Engineer: The site on this aldehyde-activating protein from Zavarzinia is rich in proline, methionine and other nonpolar residues. How does a nanobody recognize a surface with so few hydrogen-bonding side chains?

The target is: MSDYKGGCLCGSVRYTLAQAPVATMVCHCTHCQKSTGTAFSVVALVPEPAFECTGELKTYADMGDSGNAVSRSFCPNCGSPVTTTAMTLPGMVIVKAGTFDDTSWLQPSAEIFCASSQSWVPHVEGAAHHARMPG

The starting nanobody is: EVQLVESGGGLVQPGGSLRLSCAASGRMSGLIYMGWFRQAPGQEREFVALIFIEVGVLDYSDSAKGRFTISRDNAKNTVYLQMNSLKPEDTGVYFCAALRIDDGFVQYWGQGTQVTVSS

Folding the sequences together gives this model.
């Protein structure tokens, strides 16, 4: 049974998951690019009851492309982005997957917002590939 | 392309019970959760209970804990909400909800079923 533990770079924020994430995926949206300072984010979707966290996180109130509220939480000491919550995903914590202590189990099954992906980034082999569909 | 059909709403006295059902049909691949939201007149739709399909984790709002139980019939793609010890503040339209990964996250809603708790 895999242990799902992680935290920020400096160690002041630590979390554990009581169960495996329900999904892992790559998000190419521009807000993820800016908030992580990289070409995309890798996220794990975790039911809120399964997520336990110690330490202080600071939250930035953001708005998604559709106008839905998104809260982005990071360690105020080292700046590591750790979690996100979104109005469209009630009851879920979105964990930045690079903060897990052991990432050997990561196999993203989907990529979302591919229309804003950087052209030099190859897609994940075997993952479903989703563009944001115009209306 | 996911259809959700609720049933089981009605009029009940305070302290009573109701069991809501939601049958899902259509494209079931990539389904993350099913569950229930409710909306009282003049209020925003609020979370009541969810069941996460792959891992089986249950999540309840504070107002539902201890009184409501969500369950799922895996073979029939049907979720149930057993509501006990109903109070007038539970009155509202109860919507079945499903969240699915497809092209992004797609949330589906049923038409809603009215629950009225009144003497």
């Amino acid at each position: 049974m895999s242990d799902y533990k992680g935290g920020c770079l400096c160690g002041s924020v630590r979390y554990t998951l009581a169960q495996a994430p329900v999904a892992t995926m790559v998000c190419h949206c521009t807000h993820c690019q800016k908030s992580t300072g990289t070409a995309f984010s890798v996220v794990a979707l975790v039911p809120e009851p399964a997520f336990e966290c110690t330490g202080e996180l600071k939250t930035y109130a953001d708005m998604g492309d559709s106008g839905n509220a998104v809260s982005r939480s990071f360690c105020p000491n080292c700046g590591s982005p750790v979690t996100t919550t979104a109005m469209t995903l009630p009851g879920m914590v979105i964990v930045k997957a690079g903060t897990f202590d052991d990432t050997s189990w990561l196999q993203p099954s989907a990529e979302i917002f591919c229309a804003s992906s950087q052209s030099w980034v190859p897609h994940v082999e075997g993952a479903a590939h989703h563009a944001r569909m115009p209306g | 392309e996911v259809q959700l059909v609720e049933s089981g709403g009605g009029l009940v006295q305070p302290g009573g019970s109701l069991r809501l059902s939601c049958a899902a049909s259509g494209r079931m691949s990539g389904l993350i959760y099913m569950g229930w939201f409710r909306q009282a007149p003049g209020q925003e739709r609020e979370f009541v209970a969810l069941i996460f399909i792959e891992v089986g984790v249950l999540d309840y709002s504070d107002s539902a804990k201890g009184r409501f139980t969500i369950s799922r019939d895996n073979a029939k793609n049907t979720v149930y909400l057993q509501m006990n010890s109903l109070k007038p503040e539970d009155t509202g339209v109860y919507f079945c909800a499903a969240l699915r990964i497809d092209d992004g996250f797609v949330q589906y809603w049923g038409q809603g079923t009215q629950v009225t708790v009144s003497s």

Analyst: Such surfaces generally call for matching shapes. Whether each substitution raises or lowers binding is a computed prediction, as is each structure, and none is confirmed by measurement. Numbering runs sequentially along each chain, without an antibody scheme.

Engineer: What does L to I at position 99, in CDR3, do?

Analyst: L99 rests against target L89. The substitution is predicted to be harmless but no improvement, so the start remains the running best. I99 only grazes target T88 and L89, suggesting some tolerance for looser packing here.

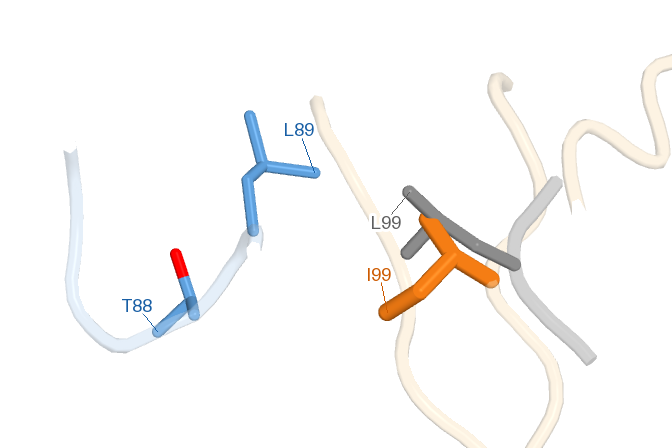
L to I at position 99, with the old side chain gray, the new one orange, and target T88 and L89 blue. Each close-up shows one of several predicted models, with close polar atoms joined by dashes; the text counts only contacts that most of the models share.

Engineer: And F to Y at position 105?

Analyst: F105, in CDR3, lies against target M25, L45 and L89. The variant scores below the running best and has no reliable pose. The added hydroxyl probably suits these nonpolar neighbors poorly.

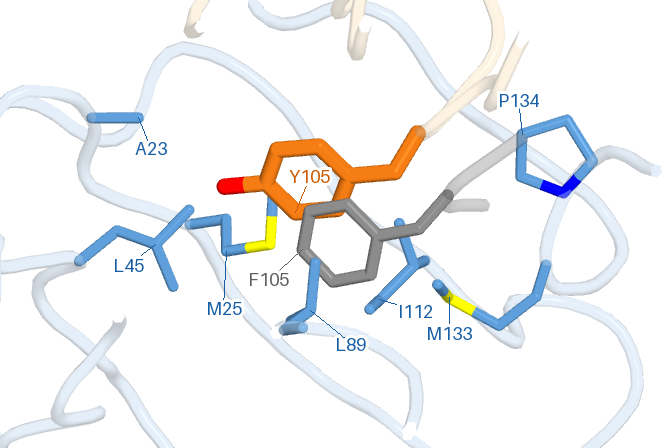
F to Y at position 105, with target residues including M25, L45 and L89.

Engineer: What about Q to H at position 107?

Analyst: Q107, in CDR3, just brushes target T88. Computed binding goes up, and this becomes the running best. H107 makes the same faint contact, which leaves the gain unexplained.

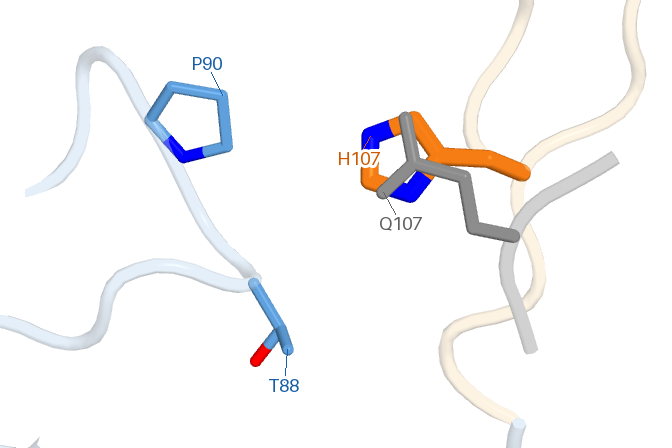
Q to H at position 107, with target T88 and P90.

Engineer: How does D to Q at position 59 fare?

Analyst: D59, in CDR2, touches target P49 and sits near target E48, another negative charge. The substitution is predicted to be very harmful, leaving no dependable pose. Removing a repulsion should help, so charge alone cannot explain this.

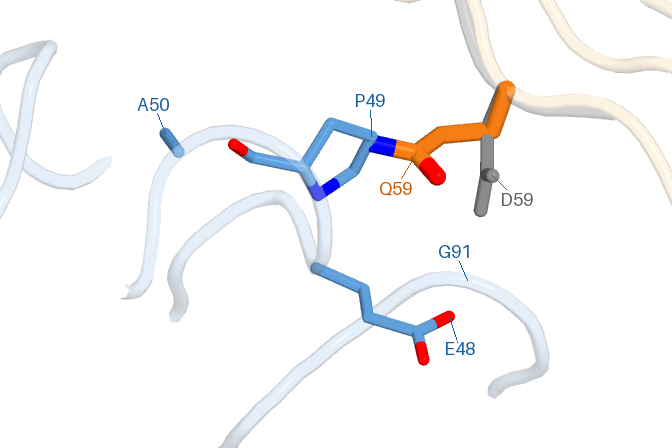
D to Q at position 59, overlaid on the earlier pose, with target E48 and P49.

Engineer: Take F to G at position 52, L to F at position 99 and I to Q at position 101 together.

Analyst: F52, in CDR2, contacts target P47 and M92, while CDR3's L99 and I101 meet target L89 and M25, respectively. Computed binding drops sharply, and no clear pose emerges. Lost nonpolar packing or crowding could be responsible, but no substitution is isolated.

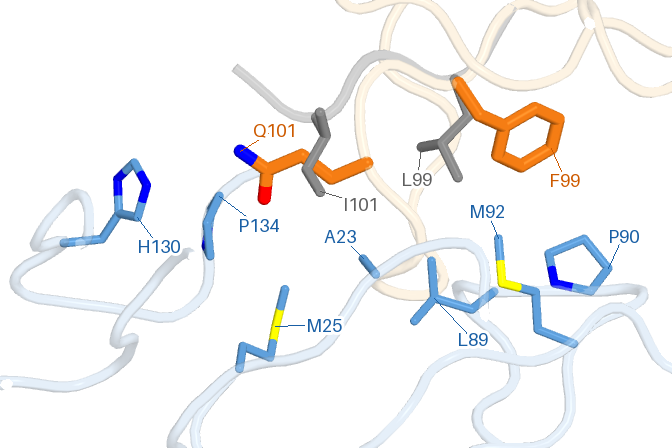
I to Q at position 101 and L to F at position 99, overlaid on the earlier pose, with target M25 and L89.

Engineer: What about L to F at position 50, V to F at position 57 and D to F at position 103?

Analyst: In CDR2, L50 skims target P90 and G91, and V57 meets target Q19, P47 and P49. CDR3's D103 has no stable contact in the running best. The variant is expected to be a much weaker binder. Its placement is uncertain, perhaps because three new rings are too bulky.

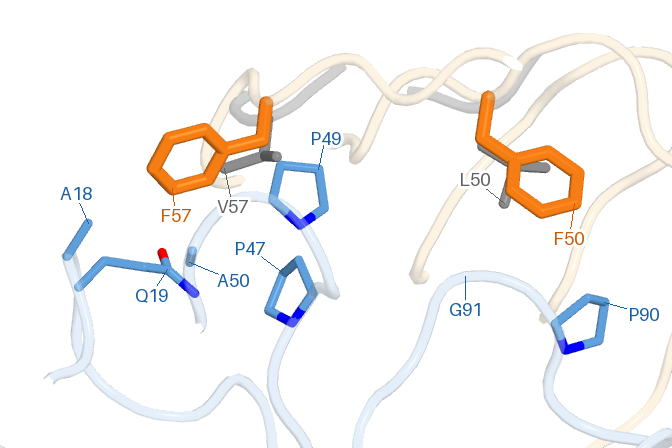
V to F at position 57 and L to F at position 50, with target P47, P49 and P90.

Engineer: And D to R at position 59?

Analyst: D59 still sits against target P49, near E48. This trial scores about level with the running best, so aspartate stays. The pose differs, with R59 hydrogen-bonding to the backbone of target P21 and V22. Reversing the charge yields no modelled salt bridge to target E48.

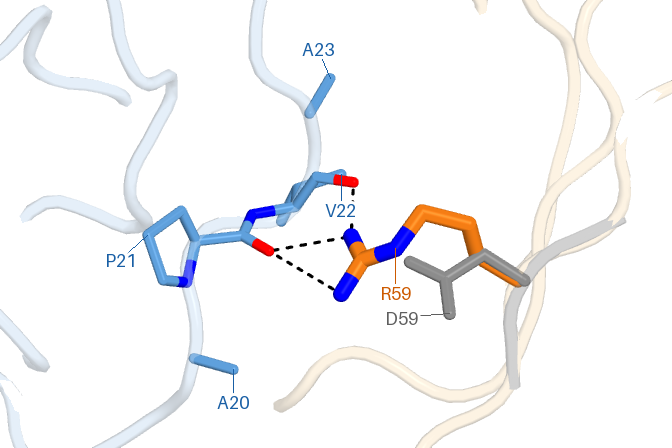
D to R at position 59, with the old binder overlaid on the new pose beside target P21 and V22.

Engineer: What happens with F to P at position 105?

Analyst: F105 covers target M25, L45 and L89. The substitution is predicted to be very helpful and is carried forward. P105 keeps those partners while the pose shifts. Binder Y33 and L50 now press against target P90, and Y33 hydrogen-bonds to its backbone. Binder Y33 and F52 lose target M92, and binder V55 loses target V22. Proline's compact ring, nonpolar and without tyrosine's hydroxyl, may stiffen CDR3 and let the nanobody settle better.

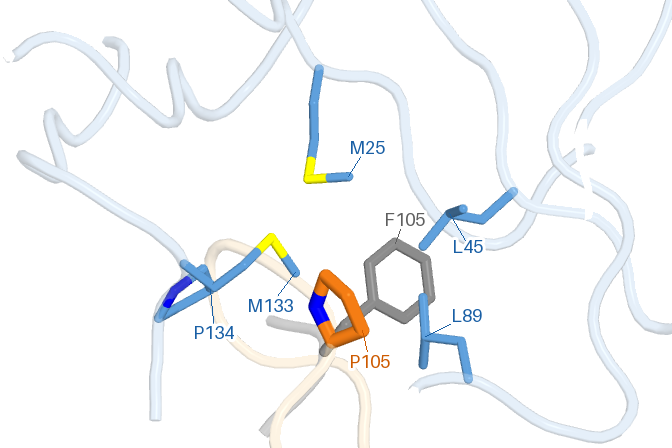
F to P at position 105, with the old binder overlaid on the new pose beside target M25, L45 and L89.

Engineer: Take L to V at position 50, L to I at position 99 and I to G at position 101.

Analyst: L50 now meets target P90, L99 meets target L89 and M92, and I101 meets target V22. The variant scores far below the running best and cannot be placed reliably. Shortening two side chains and reshaping another may leave gaps, though their separate effects are unknown.

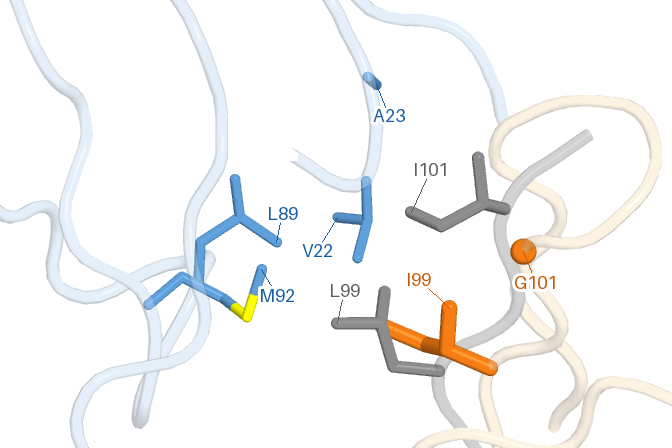
L to I at position 99 and I to G at position 101, overlaid on the earlier pose, with target V22, L89 and M92.

Engineer: How about V to I at position 57?

Analyst: V57 leans on target P49. Computed binding goes down steeply. I57 still touches P49, so the contacts do not explain the loss, though room for an extra carbon may be lacking.

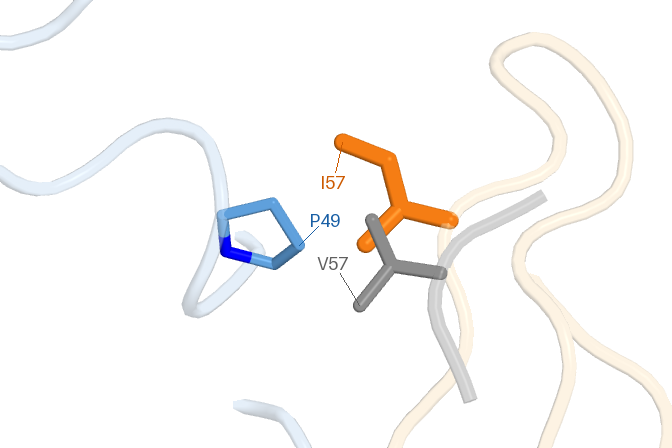
V to I at position 57, with target P49.

Engineer: What about L to T at position 58, D to T at position 103 and G to I at position 104?

Analyst: CDR2's L58 has no lasting contact. In CDR3, D103 now touches target A128, and G104 grazes target M25 and P134. The variant is expected to be a stronger binder and becomes the running best. T58 still lacks a steady partner, T103 meets target S109, and I104 nestles against target M25, H130 and P134. Binder P105 also gains target M133. Added nonpolar packing is a plausible reason, but the credit belongs to the set.

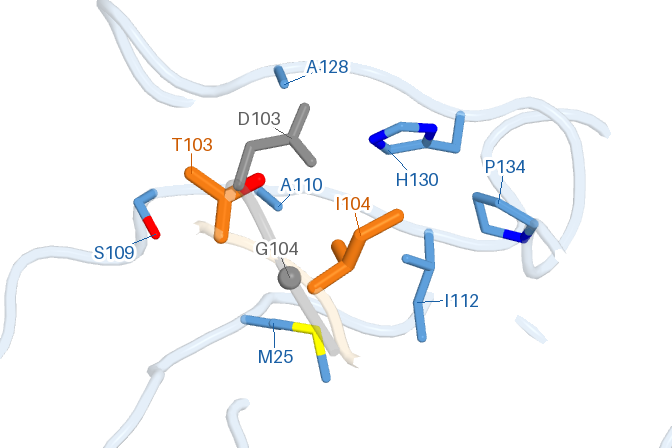
D to T at position 103 and G to I at position 104, with target M25, S109, H130 and P134.

Engineer: And Y to I at position 33, D to Y at position 102 and T to Y at position 103?

Analyst: Y33, in CDR1, lies against target P90 and hydrogen-bonds to its backbone. D102 brushes target V22, and T103 touches target S109. The combination is predicted to be very harmful, with no trustworthy pose. Losing the hydrogen bond or crowding CDR3 could each contribute.

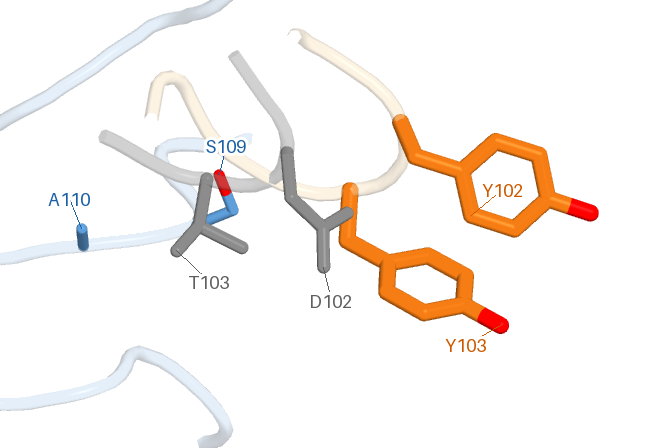
T to Y at position 103 and D to Y at position 102, overlaid on the earlier pose, with target S109 and A110.

Engineer: What does Y to R at position 33 do?

Analyst: Y33 holds target P90 through both packing and a hydrogen bond. Computed binding falls a long way, and the pose is unresolved. Arginine can donate hydrogen bonds, but its flexible, charged chain probably replaces the ring poorly.

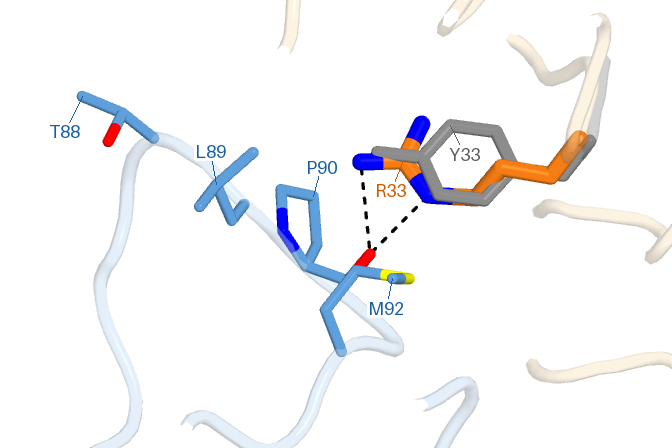
Y to R at position 33, with target T88, L89, P90 and M92.

Engineer: How does H to M at position 107 fare?

Analyst: H107 now rests on target L89. The substitution is predicted to be harmless, without a gain, so histidine stays. M107 only skims target T88, suggesting that this position's contact with L89 is dispensable.

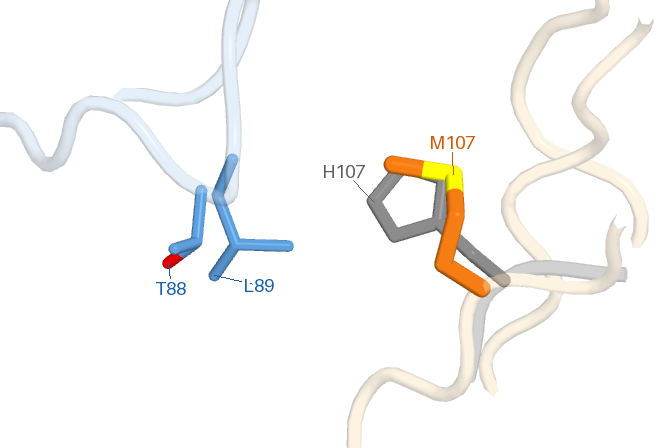
H to M at position 107, with target T88 and L89.

Engineer: And Y to F at position 33?

Analyst: Y33 has its ring against target P90 and a hydrogen bond to that residue's backbone. The variant scores far below the running best. F33 keeps the packing but loses the bond. Binder F47 also loses P90, while binder H107 gains a hydrogen bond to the backbone of target T88. Only the hydroxyl is removed, so its bond likely anchors this arrangement.

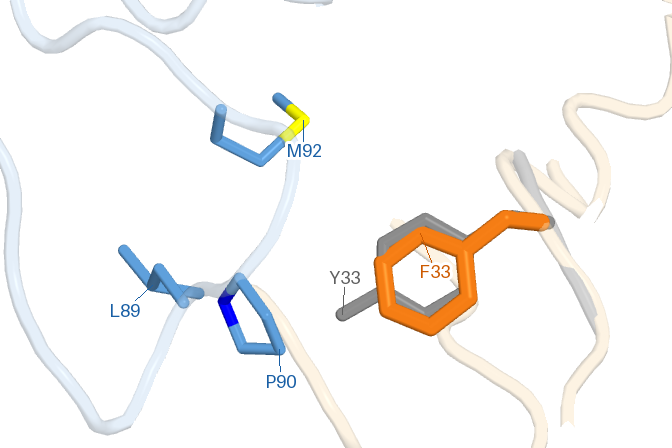
Y to F at position 33, with target L89, P90 and M92.

Engineer: What about I to L at position 101?

Analyst: I101 sits against target V22. The variant is expected to be a weaker binder. L101 keeps that contact, but binder I32 trades target V22 for M92, T103 gains target A128, and P105 loses target M133. The altered branching may disturb neighboring packing.

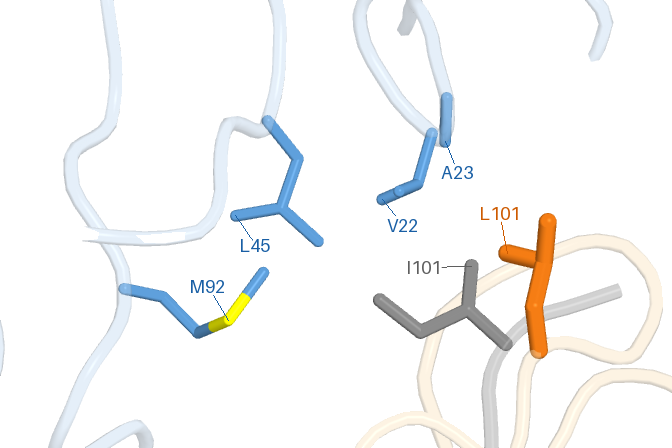
I to L at position 101, with target V22, A23, L45 and M92.

Engineer: Which design is best overall?

Analyst: The one carrying L to T at position 58, D to T at position 103, G to I at position 104, F to P at position 105 and Q to H at position 107. It is expected to be a much stronger binder than the start, and its interface is modelled with confidence.

Its sequence is: EVQLVESGGGLVQPGGSLRLSCAASGRMSGLIYMGWFRQAPGQEREFVALIFIEVGVTDYSDSAKGRFTISRDNAKNTVYLQMNSLKPEDTGVYFCAALRIDTIPVHYWGQGTQVTVSS

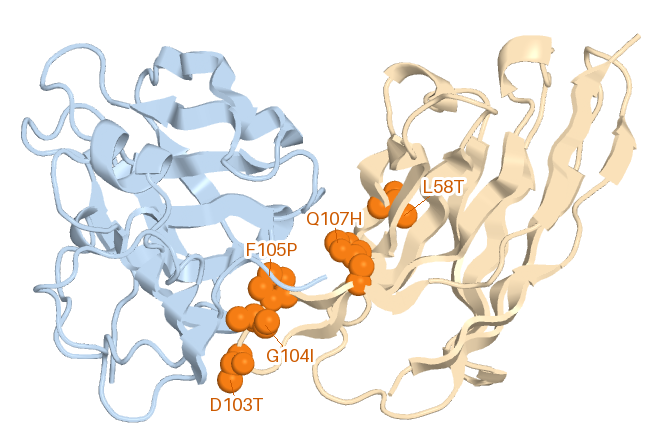
The whole final complex, with the target pale blue, the binder pale orange and side chains that differ from the start as orange spheres.

Engineer: So what does this target want from a binder?

Analyst: The predictions favor closely fitted nonpolar packing with a well-placed hydrogen bond. Binder Y33 supplies that bond to the backbone of target P90, a residue also surrounded by binder L50 and framework F37 and F47. In CDR3, they favor compact proline at 105 against target M25, L45, L89 and M133, and isoleucine at 101 against target V22. Binder I104 extends the packing, though it is supported only together with T58 and T103. Histidine or methionine serves at 107. In CDR2, aromatic F52 and small V57 cover target P49.

The predictions argue against replacing tyrosine at 33, putting tyrosine at 105, enlarging 57, using leucine at 101, or shrinking several packing residues at once. They also disfavor glutamine at 59, even though it removes an apparent charge clash.